# Mutations in a minibinder against MraZ

The target is the transcriptional regulator MraZ from Actinomycetota.

Target sequence: MQQTRLFGTYEHTVDDRGRVTLPAEFREHFAGGAVLARLPIQPLCVMVFSEDDWRAYEERYIDSLNTYDNFEDDWDSRFIFARMSQCVPDKQGRVSLVQAKISDGLELTGKVAILGNRNRLEIWNPATLSVEMDKYYRRKAKREAERETDHES

Starting minibinder: SEAEIKELYAQMREAKKAGNKLAFYELMPEALSAARKEASSSGMSSDDASELQFNVIFEIMKIVNQ

Co-folded model of the target and the binder:
Amino acid sequence: MQQTRLFGTYEHTVDDRGRVTLPAEFREHFAGGAVLARLPIQPLCVMVFSEDDWRAYEERYIDSLNTYDNFEDDWDSRFIFARMSQCVPDKQGRVSLVQAKISDGLELTGKVAILGNRNRLEIWNPATLSVEMDKYYRRKAKREAERETDHES
Amino acid sequence: SEAEIKELYAQMREAKKAGNKLAFYELMPEALSAARKEASSSGMSSDDASELQFNVIFEIMKIVNQ
């Protein structure tokens, strides 16, 4: 089977032990194991990859980092792997958000948003996601206003 | 308020239908901000505040994808 594309928007609840159930639609996709990571491109959410999707991400983006000669690449690698967690979801499809301090500072408690984003799931505090979406659409509005101004001058 | 937010959804749908990209992009921060303000009101539980904000995010995503 080709790569499964992860999609959709889900509301789930983190239990009092810091575990969250992954969307039932994707439970088989993660049954062989999951990698939880915080990546520099969006450190404000916890990303969840299957083992295969993580390996593909590593091959494309992490293996190209020059951790012996490039200071920034070495820090990017250090940040990613220092906060990475590997697990097999339990029989209810749950993963822990508290191991390896993966969710530290993100306030992933109670109700959370889970977004599918092609090769990963993203687990967000809804308030944080709201702020980031606000920022994104303000930027789009500014660019659209500038296009309208440039077009008329 | 929920009534204010629902009115913003209606305005977003009209702006998208009309092809008014600027208005469309400007309305989304208004709805998100209104939801965050309501979620910060005293007496709302943490779970209710999160659910309110999630519901607005979800509805915006539906409108964007129409």
């Amino acid at each position: 089977m080709q790569q499964t594309r992860l999609f959709g928007t889900y509301e789930h609840t983190v239990d009092d032990r810091g575990r969250v159930t992954l969307p039932a639609e994707f439970r088989e996709h993660f049954a062989g194991g999951a990698v939880l990571a915080r990546l520099p491109i969006q450190p404000l959410c916890v990303m969840v990859f299957s083992e295969d999707d993580w390996r593909a991400y590593e091959e494309r983006y992490i293996d190209s980092l020059n951790t012996y000669d490039n200071f920034e690449d070495d820090w990017d690698s250090r940040f990613i792997f220092a906060r990475m967690s590997q697990c097999v979801p339990d029989k209810q499809g749950r993963v822990s958000l508290v191991q390896a301090k993966i969710s530290d500072g993100l306030e992933l408690t109670g109700k959370v948003a889970i977004l599918g984003n092609r090769n990963r799931l993203e687990i967000w505090n809804p308030a944080t996601l709201s702020v980031e979406m606000d920022k994104y659409y303000r930027r789009k509005a500014k660019r659209e206003a500038e296009r309208e101004t440039d077009h008329e001058s | 308020s929920e009534a204010e937010i629902k009115e913003l959804y209606a305005q977003m749908r009209e702006a998208k239908k009309a092809g008014n990209k600027l208005a469309f992009y400007e309305l989304m921060p208004e709805a998100l901000s209104a939801a965050r303000k309501e979620a910060s009101s005293s007496g709302m539980s943490s779970d209710d505040a999160s659910e309110l904000q999630f519901n607005v995010i979800f509805e915006i995503m539906k409108i964007v994808n129409q």

Every structure and every statement about binding here comes from computation rather than experiment.

1. Binding is evaluated for Asp48→Glu, which is predicted neither to help nor to hurt. Position 48 lies in helix 3 of the binder, and neither acid makes a lasting contact with the target. The extra methylene keeps the charge and apparently brings no partner within reach. The starting design remains the parent, the best design so far.

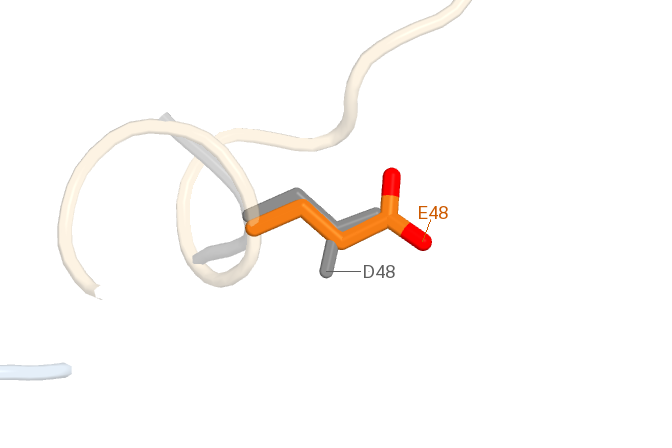
Asp48→Glu, with the old side chain gray and the new one orange; target residues, blue in close-ups, are too distant to be drawn here. Each close-up shows one of several predicted models, with close polar atoms joined by dashes; a bond that most other predictions lack is treated as absent in the text.

2. Pro29→Gln and Phe54→Tyr are evaluated together, and this binder is predicted to bind far more weakly than the parent. In the parent, Pro29 of helix 2 rests against target Tyr137 and Arg138, while Phe54 of helix 3 covers target strand residues Thr9, Tyr10, Glu11 and Ala113. Both mutations put polar groups where nonpolar ones meet the target, which may be costly. The variant cannot be placed reliably, however, so the cause is uncertain, and it is discarded.

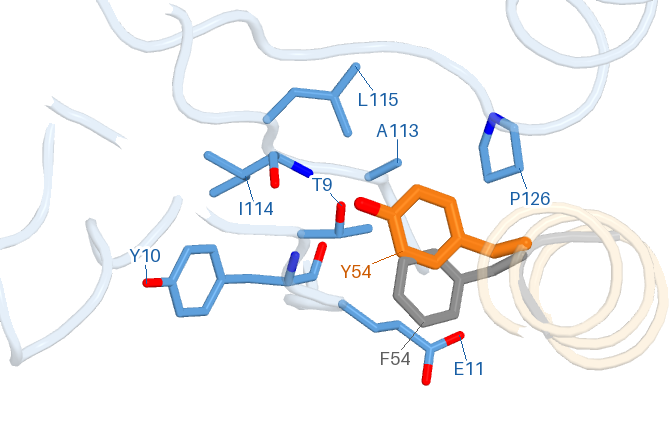
Phe54→Tyr, overlaid on the parent's pose, with target Thr9, Tyr10, Glu11, Ala113 and Leu115.

3. The model suggests that Glu26→Leu, Ser50→Ala and Val64→Ala together greatly hinder recognition of the target. The original contacts are modest: Ser50 lies against target Lys111, while Glu26 and Val64 only graze target Ala141 and Tyr137, respectively. The variant has no dependable binding geometry, and these contacts do not explain so large a loss. The parent stays.

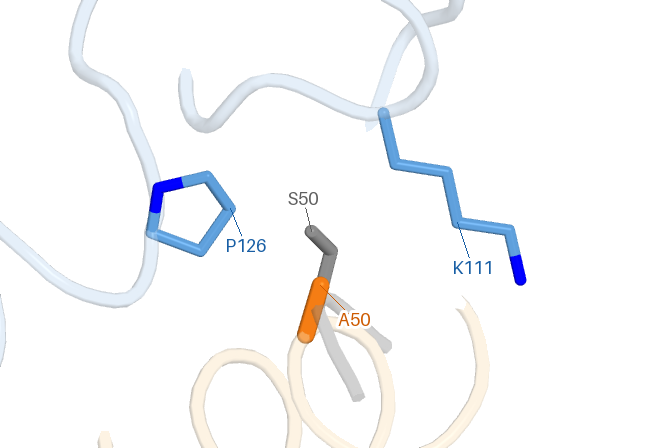
Ser50→Ala beside target Lys111 and Pro126.

4. With Lys21→Arg, Leu32→Ile and Phe58→Leu, the binder's predicted affinity falls sharply. In the parent, Lys21 meets target Glu144, Leu32 sits among target Ser130, Met133 and Asp134, and Phe58 touches target Thr9. A β-branched isoleucine or the loss of the aromatic ring could spoil the fit, but no trustworthy complex emerges and no single mutation can be blamed. None is kept.

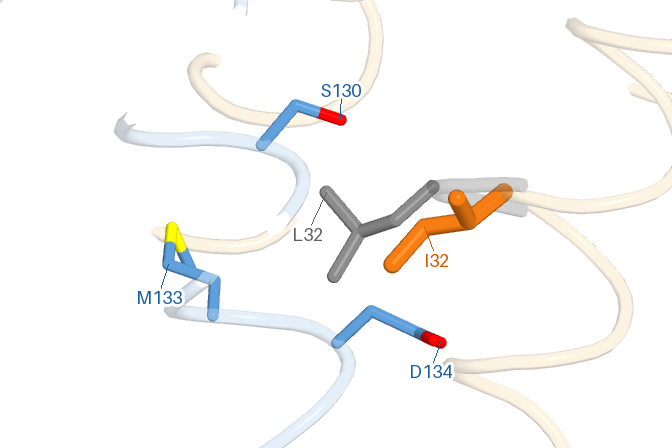
Leu32→Ile with target Ser130, Met133 and Asp134.

5. Binding is evaluated for Glu51→Ser, which is predicted to help. Glu51, in helix 3, forms a salt bridge with target Lys111 but also lies close to the negative charge of target Glu11. Serine gives up the bridge and hydrogen-bonds to Glu11. Replacing a repulsion with a hydrogen bond appears to be worth more than the lost ion pair. This variant becomes the parent.

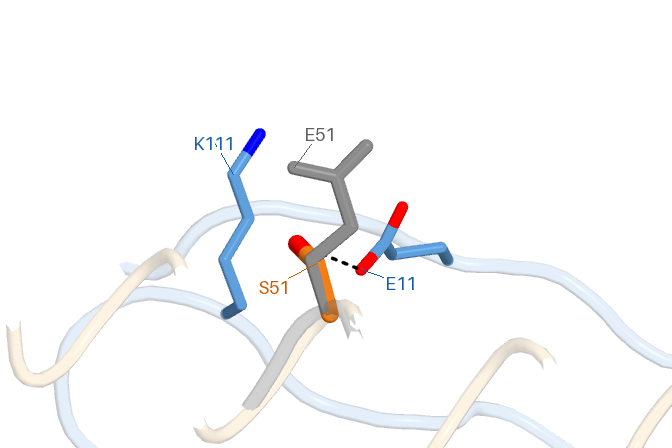
Glu51→Ser with target Glu11 and Lys111.

6. Leu22→Ile, Asp47→Ser and Ser51→Pro give a binder expected to bind far more weakly than the parent. Ile22, in helix 2, retains target Glu144, Ala145 and Glu148 but loses Ala141, and Ser47 scarcely reaches target Lys111, which Asp47 contacts. Pro51 forfeits the hydrogen bond to target Glu11 and, lacking a backbone NH, may disturb helix 3. Any of these could contribute, and the parent is unchanged.

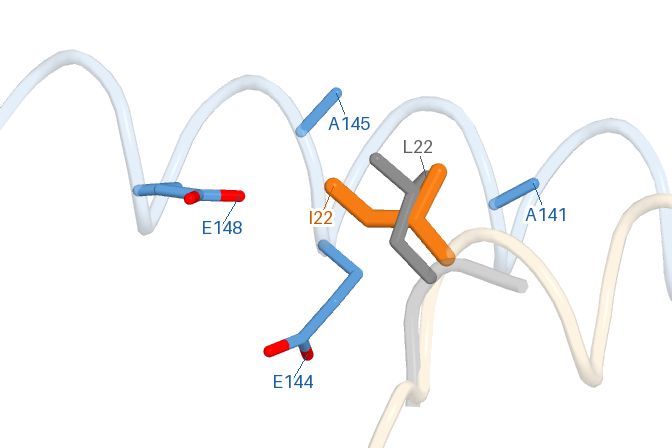
Leu22→Ile with target Ala141, Glu144, Ala145 and Glu148.

7. The model suggests that Pro29→Ala with Met61→Leu has little effect on recognition. Ala29 keeps target Arg138 but loses Tyr137, and Leu61, in helix 3, keeps target Thr9 but loses Leu115. Binder Leu32 now reaches target Tyr137, perhaps offsetting those losses. Neither mutation is adopted here.

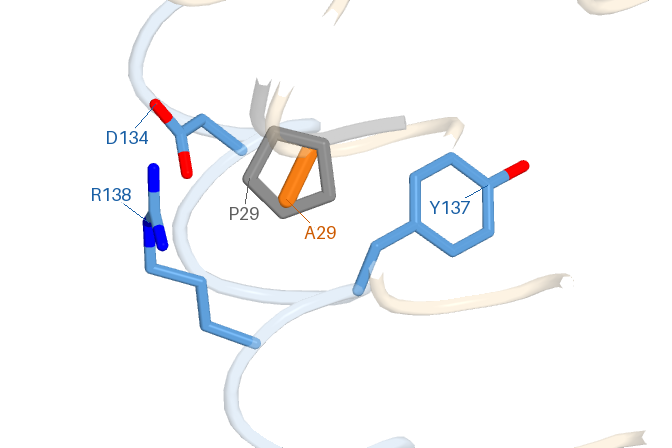
Pro29→Ala with target Asp134, Tyr137 and Arg138.

8. When Met28→Ala, Pro29→Ala and Gln53→Val are introduced, predicted affinity rises. Ala28 still touches target Tyr137, while Ala29 keeps only target Arg138. Binder Phe24, Leu32 and Ile60 all gain contact with Tyr137, suggesting that smaller side chains let both helices close around its ring. In helix 3, position 53 shifts from target Ala127 to Pro126, a reasonable nonpolar partner for valine. The contributions cannot be separated, and all three mutations pass into the new parent.

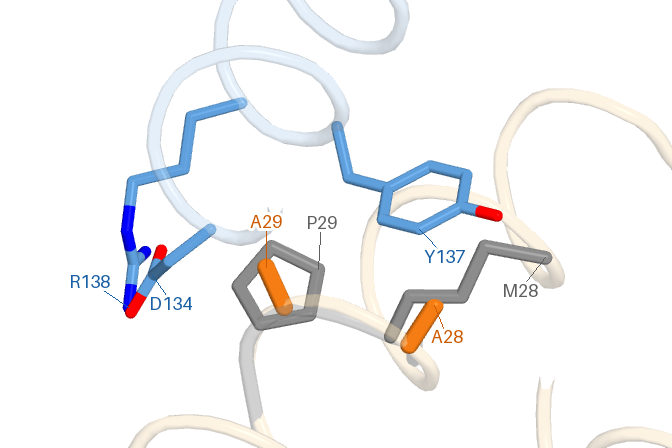
Pro29→Ala and Met28→Ala with target Asp134, Tyr137 and Arg138.

9. Binding is evaluated for Ser50→Ala, which makes no appreciable difference to the prediction. Either side chain lies against target Lys111 from helix 3, so the hydroxyl seems dispensable for that contact. The parent retains serine.

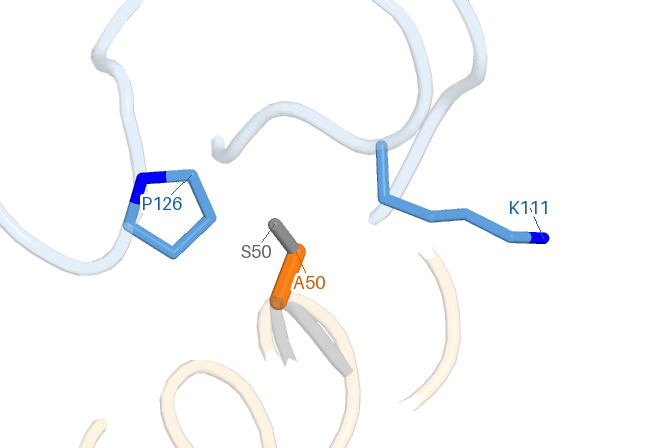
Ser50→Ala with target Lys111 and Pro126.

10. Lys21→Arg and Ala29→Arg are evaluated, and this binder is predicted to bind about as strongly as the parent. Arg21 forms a salt bridge with target Glu144, and Arg29 forms one with target Asp134. Each also approaches a target arginine, Arg147 and Arg138 respectively, and binder Arg36 loses its packing against Asp134. On this helix of mixed charges, attraction and repulsion plausibly cancel. The parent stands.

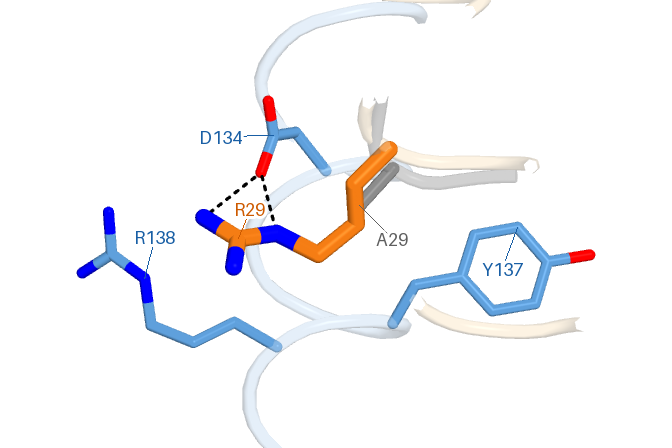
Ala29→Arg with target Asp134, Tyr137 and Arg138.

11. The model suggests that Ala29→Leu, Arg36→Ile and Val53→Ser severely impair recognition. Arg36, in helix 2, hydrogen-bonds to the side chain and backbone of target Ser130 and forms a salt bridge with target Asp134. Isoleucine touches the same residues but can make none of these bonds, a likely cause that this trial does not isolate. Leu29 broadens its contacts, while Ser53 sets a polar group against target Pro126. Binder Ser51 also switches its hydrogen bond from target Glu11 to Lys111. The variant is dropped.

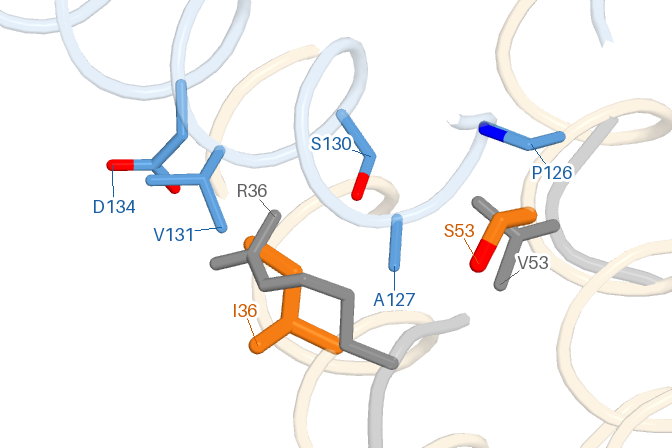
Arg36→Ile and Val53→Ser with target Pro126, Ala127, Ser130, Val131 and Asp134.

12. With Ile60→Val, computed affinity holds steady. The shorter side chain in helix 3 still reaches target Tyr137. Binder Phe24 loses that ring and binder Leu22 loses target Glu144, apparently at little cost. The parent keeps isoleucine.

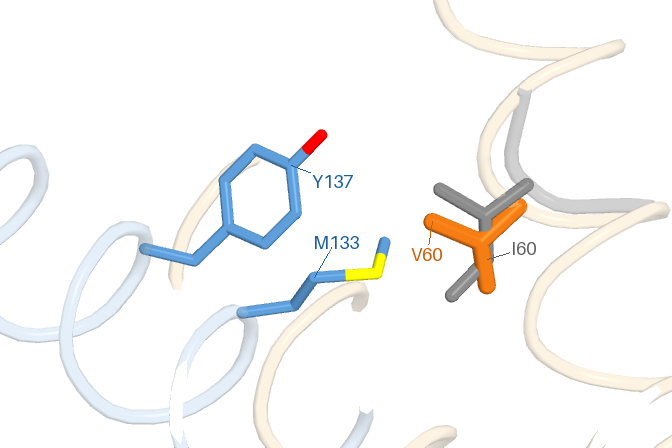
Ile60→Val with target Met133 and Tyr137.

13. Binding is evaluated for Ala35→Ser with Ser50→Ala, a pair predicted to help. Ala35, in helix 2, has no persistent target contact, whereas Ser35 brushes target Ser130, and the backbone of binder Leu32 gains a hydrogen bond to that same residue. Ala50 stays against target Lys111, and binder Ile57 loses target Pro126. Because Ser50→Ala alone is neutral on this parent in trial 9, the gain probably depends on Ser35, alone or in combination, perhaps through a small reseating of helix 2. Both mutations enter the new parent.

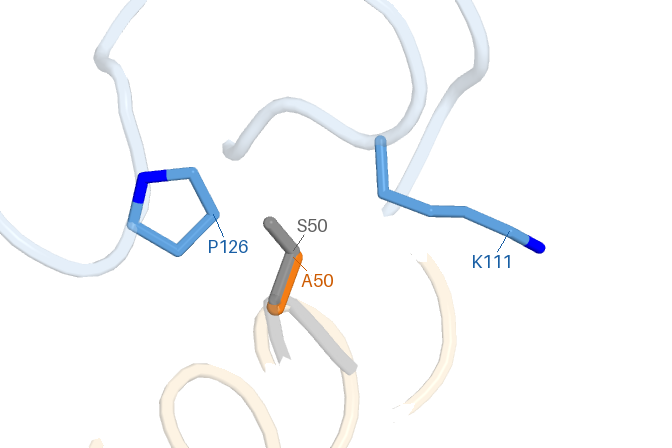
Ser50→Ala near target Lys111 and Pro126.

14. Glu26→Leu gives a binder expected to bind about as strongly as the parent. Glutamate only skims target Ala141 from helix 2, whereas leucine settles against it. The added nonpolar contact brings no evident benefit, and the mutation is not retained.

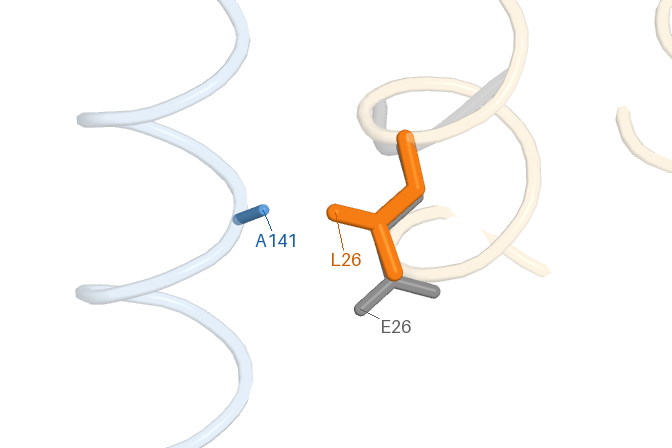
Glu26→Leu with target Ala141.

15. The model suggests that Ile60→Val, made in the current parent, leaves recognition essentially unchanged. Val60 maintains contact with target Tyr137. Binder Ile57 regains target Pro126, while binder Phe24 and Leu32 lose packing against target Tyr137 and Ser130, respectively. These small exchanges seem to balance, and the parent stays.

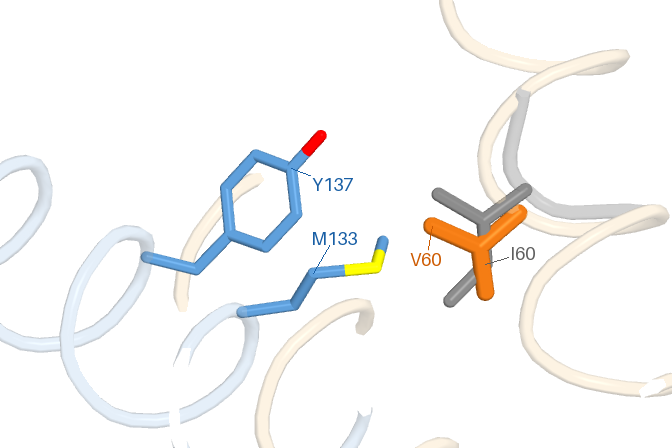
Ile60→Val beside target Met133 and Tyr137.

16. After Ala29→Pro and Ser51→Gln, predicted affinity falls. Pro29 recovers contact with target Tyr137, and Gln51 hydrogen-bonds to both target Glu11 and Lys111. Yet binder Leu32 loses Tyr137 and its backbone hydrogen bond to target Ser130, and binder Arg36 no longer lies snugly against target Asp134. Proline may shift helix 2, or the flexible glutamine may be costly to hold in place. Extra contacts at mutated sites can thus accompany a poorer interface overall. Neither mutation is kept.

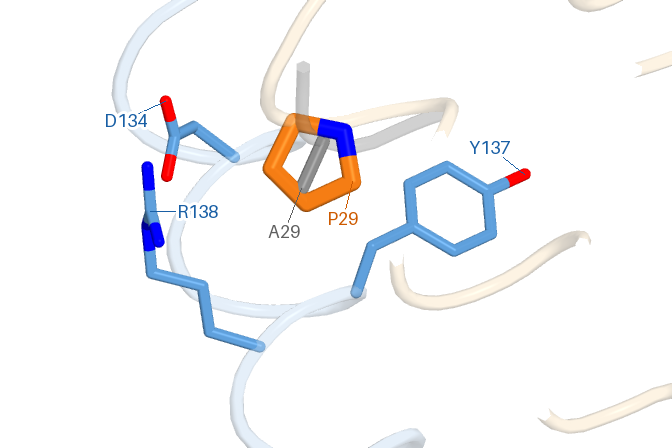
Ala29→Pro with target Asp134, Tyr137 and Arg138.

17. Binding is evaluated for Ile60→Val, Met61→Leu and Ile63→Leu, which together neither help nor hurt in the model. Val60 touches target Met133 as well as Tyr137, Leu61 keeps Met133 and trades target Leu115 for Thr9, and position 63 remains without a regular partner. This end of helix 3 appears to tolerate exchanges among similar nonpolar residues. The parent is retained.

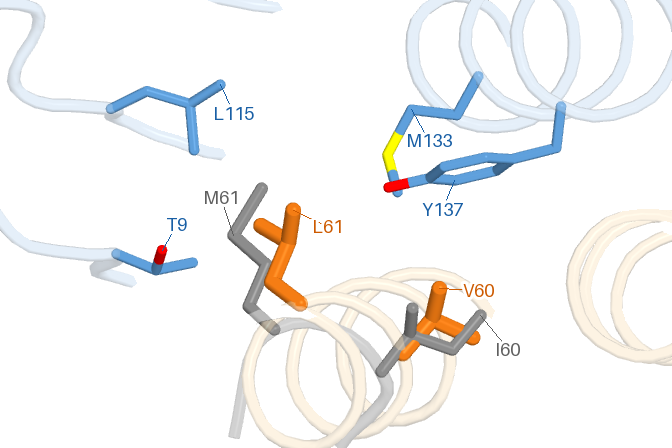
Met61→Leu and Ile60→Val with target Thr9, Leu115, Met133 and Tyr137.

18. Ala23→Arg and Ile60→Val are evaluated, and this binder is predicted to bind about as well as the parent. Neither residue at position 23, in helix 2, engages the target steadily, which probably explains why a large charged side chain is tolerated. Val60 again meets target Tyr137, with a mixture of contacts gained and lost elsewhere. Neither mutation is carried forward.

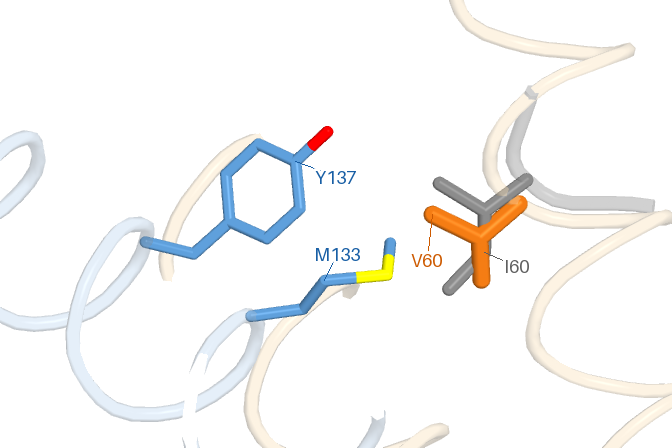
Ile60→Val near target Met133 and Tyr137.

The best design overall is that of trial 13, which carries Met28→Ala, Pro29→Ala, Ala35→Ser, Ser50→Ala, Glu51→Ser and Gln53→Val. It is predicted to bind far better than the starting design, and its interface is modelled with confidence.

Final sequence: SEAEIKELYAQMREAKKAGNKLAFYELAAEALSASRKEASSSGMSSDDAASLVFNVIFEIMKIVNQ

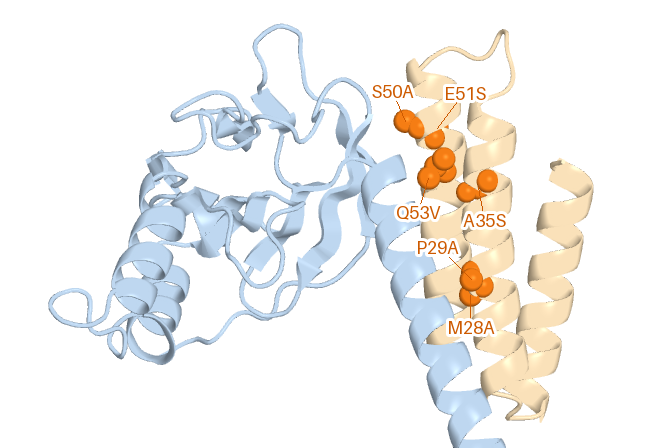
The final complex, with the target pale blue, the binder pale orange and the side chains that differ from the start shown as orange spheres.

The predictions favor a binder that lays nonpolar side chains along the target helix and surrounds its Tyr137. Binder Phe24, Tyr25, Ala28, Leu32 and Ile60 meet that ring, with valine serving about as well at 60. Alanines at 28 and 29 are favored as a set with Val53, which rests against target Pro126. Binder Ile57 and Met61 meet target Met133, while Phe54 and Phe58 cover the target strand around Thr9.

The favored polar groups suit their immediate surroundings: Arg36 bonded to target Ser130 and Asp134, a serine at 35 near target Ser130, and a small neutral hydrogen-bond donor at 51 facing target Glu11. Binder positions 23, 26, 48 and 50 accept the substitutions tried, at least in some backgrounds.

The predictions argue against an acid at binder position 51, and show no benefit from new salt bridges that also bring like charges together. Proline at 29 or 51, isoleucine at 22, 32 or 36, and replacement of Phe54 or Phe58 all call for caution, although each is implicated only alongside other mutations.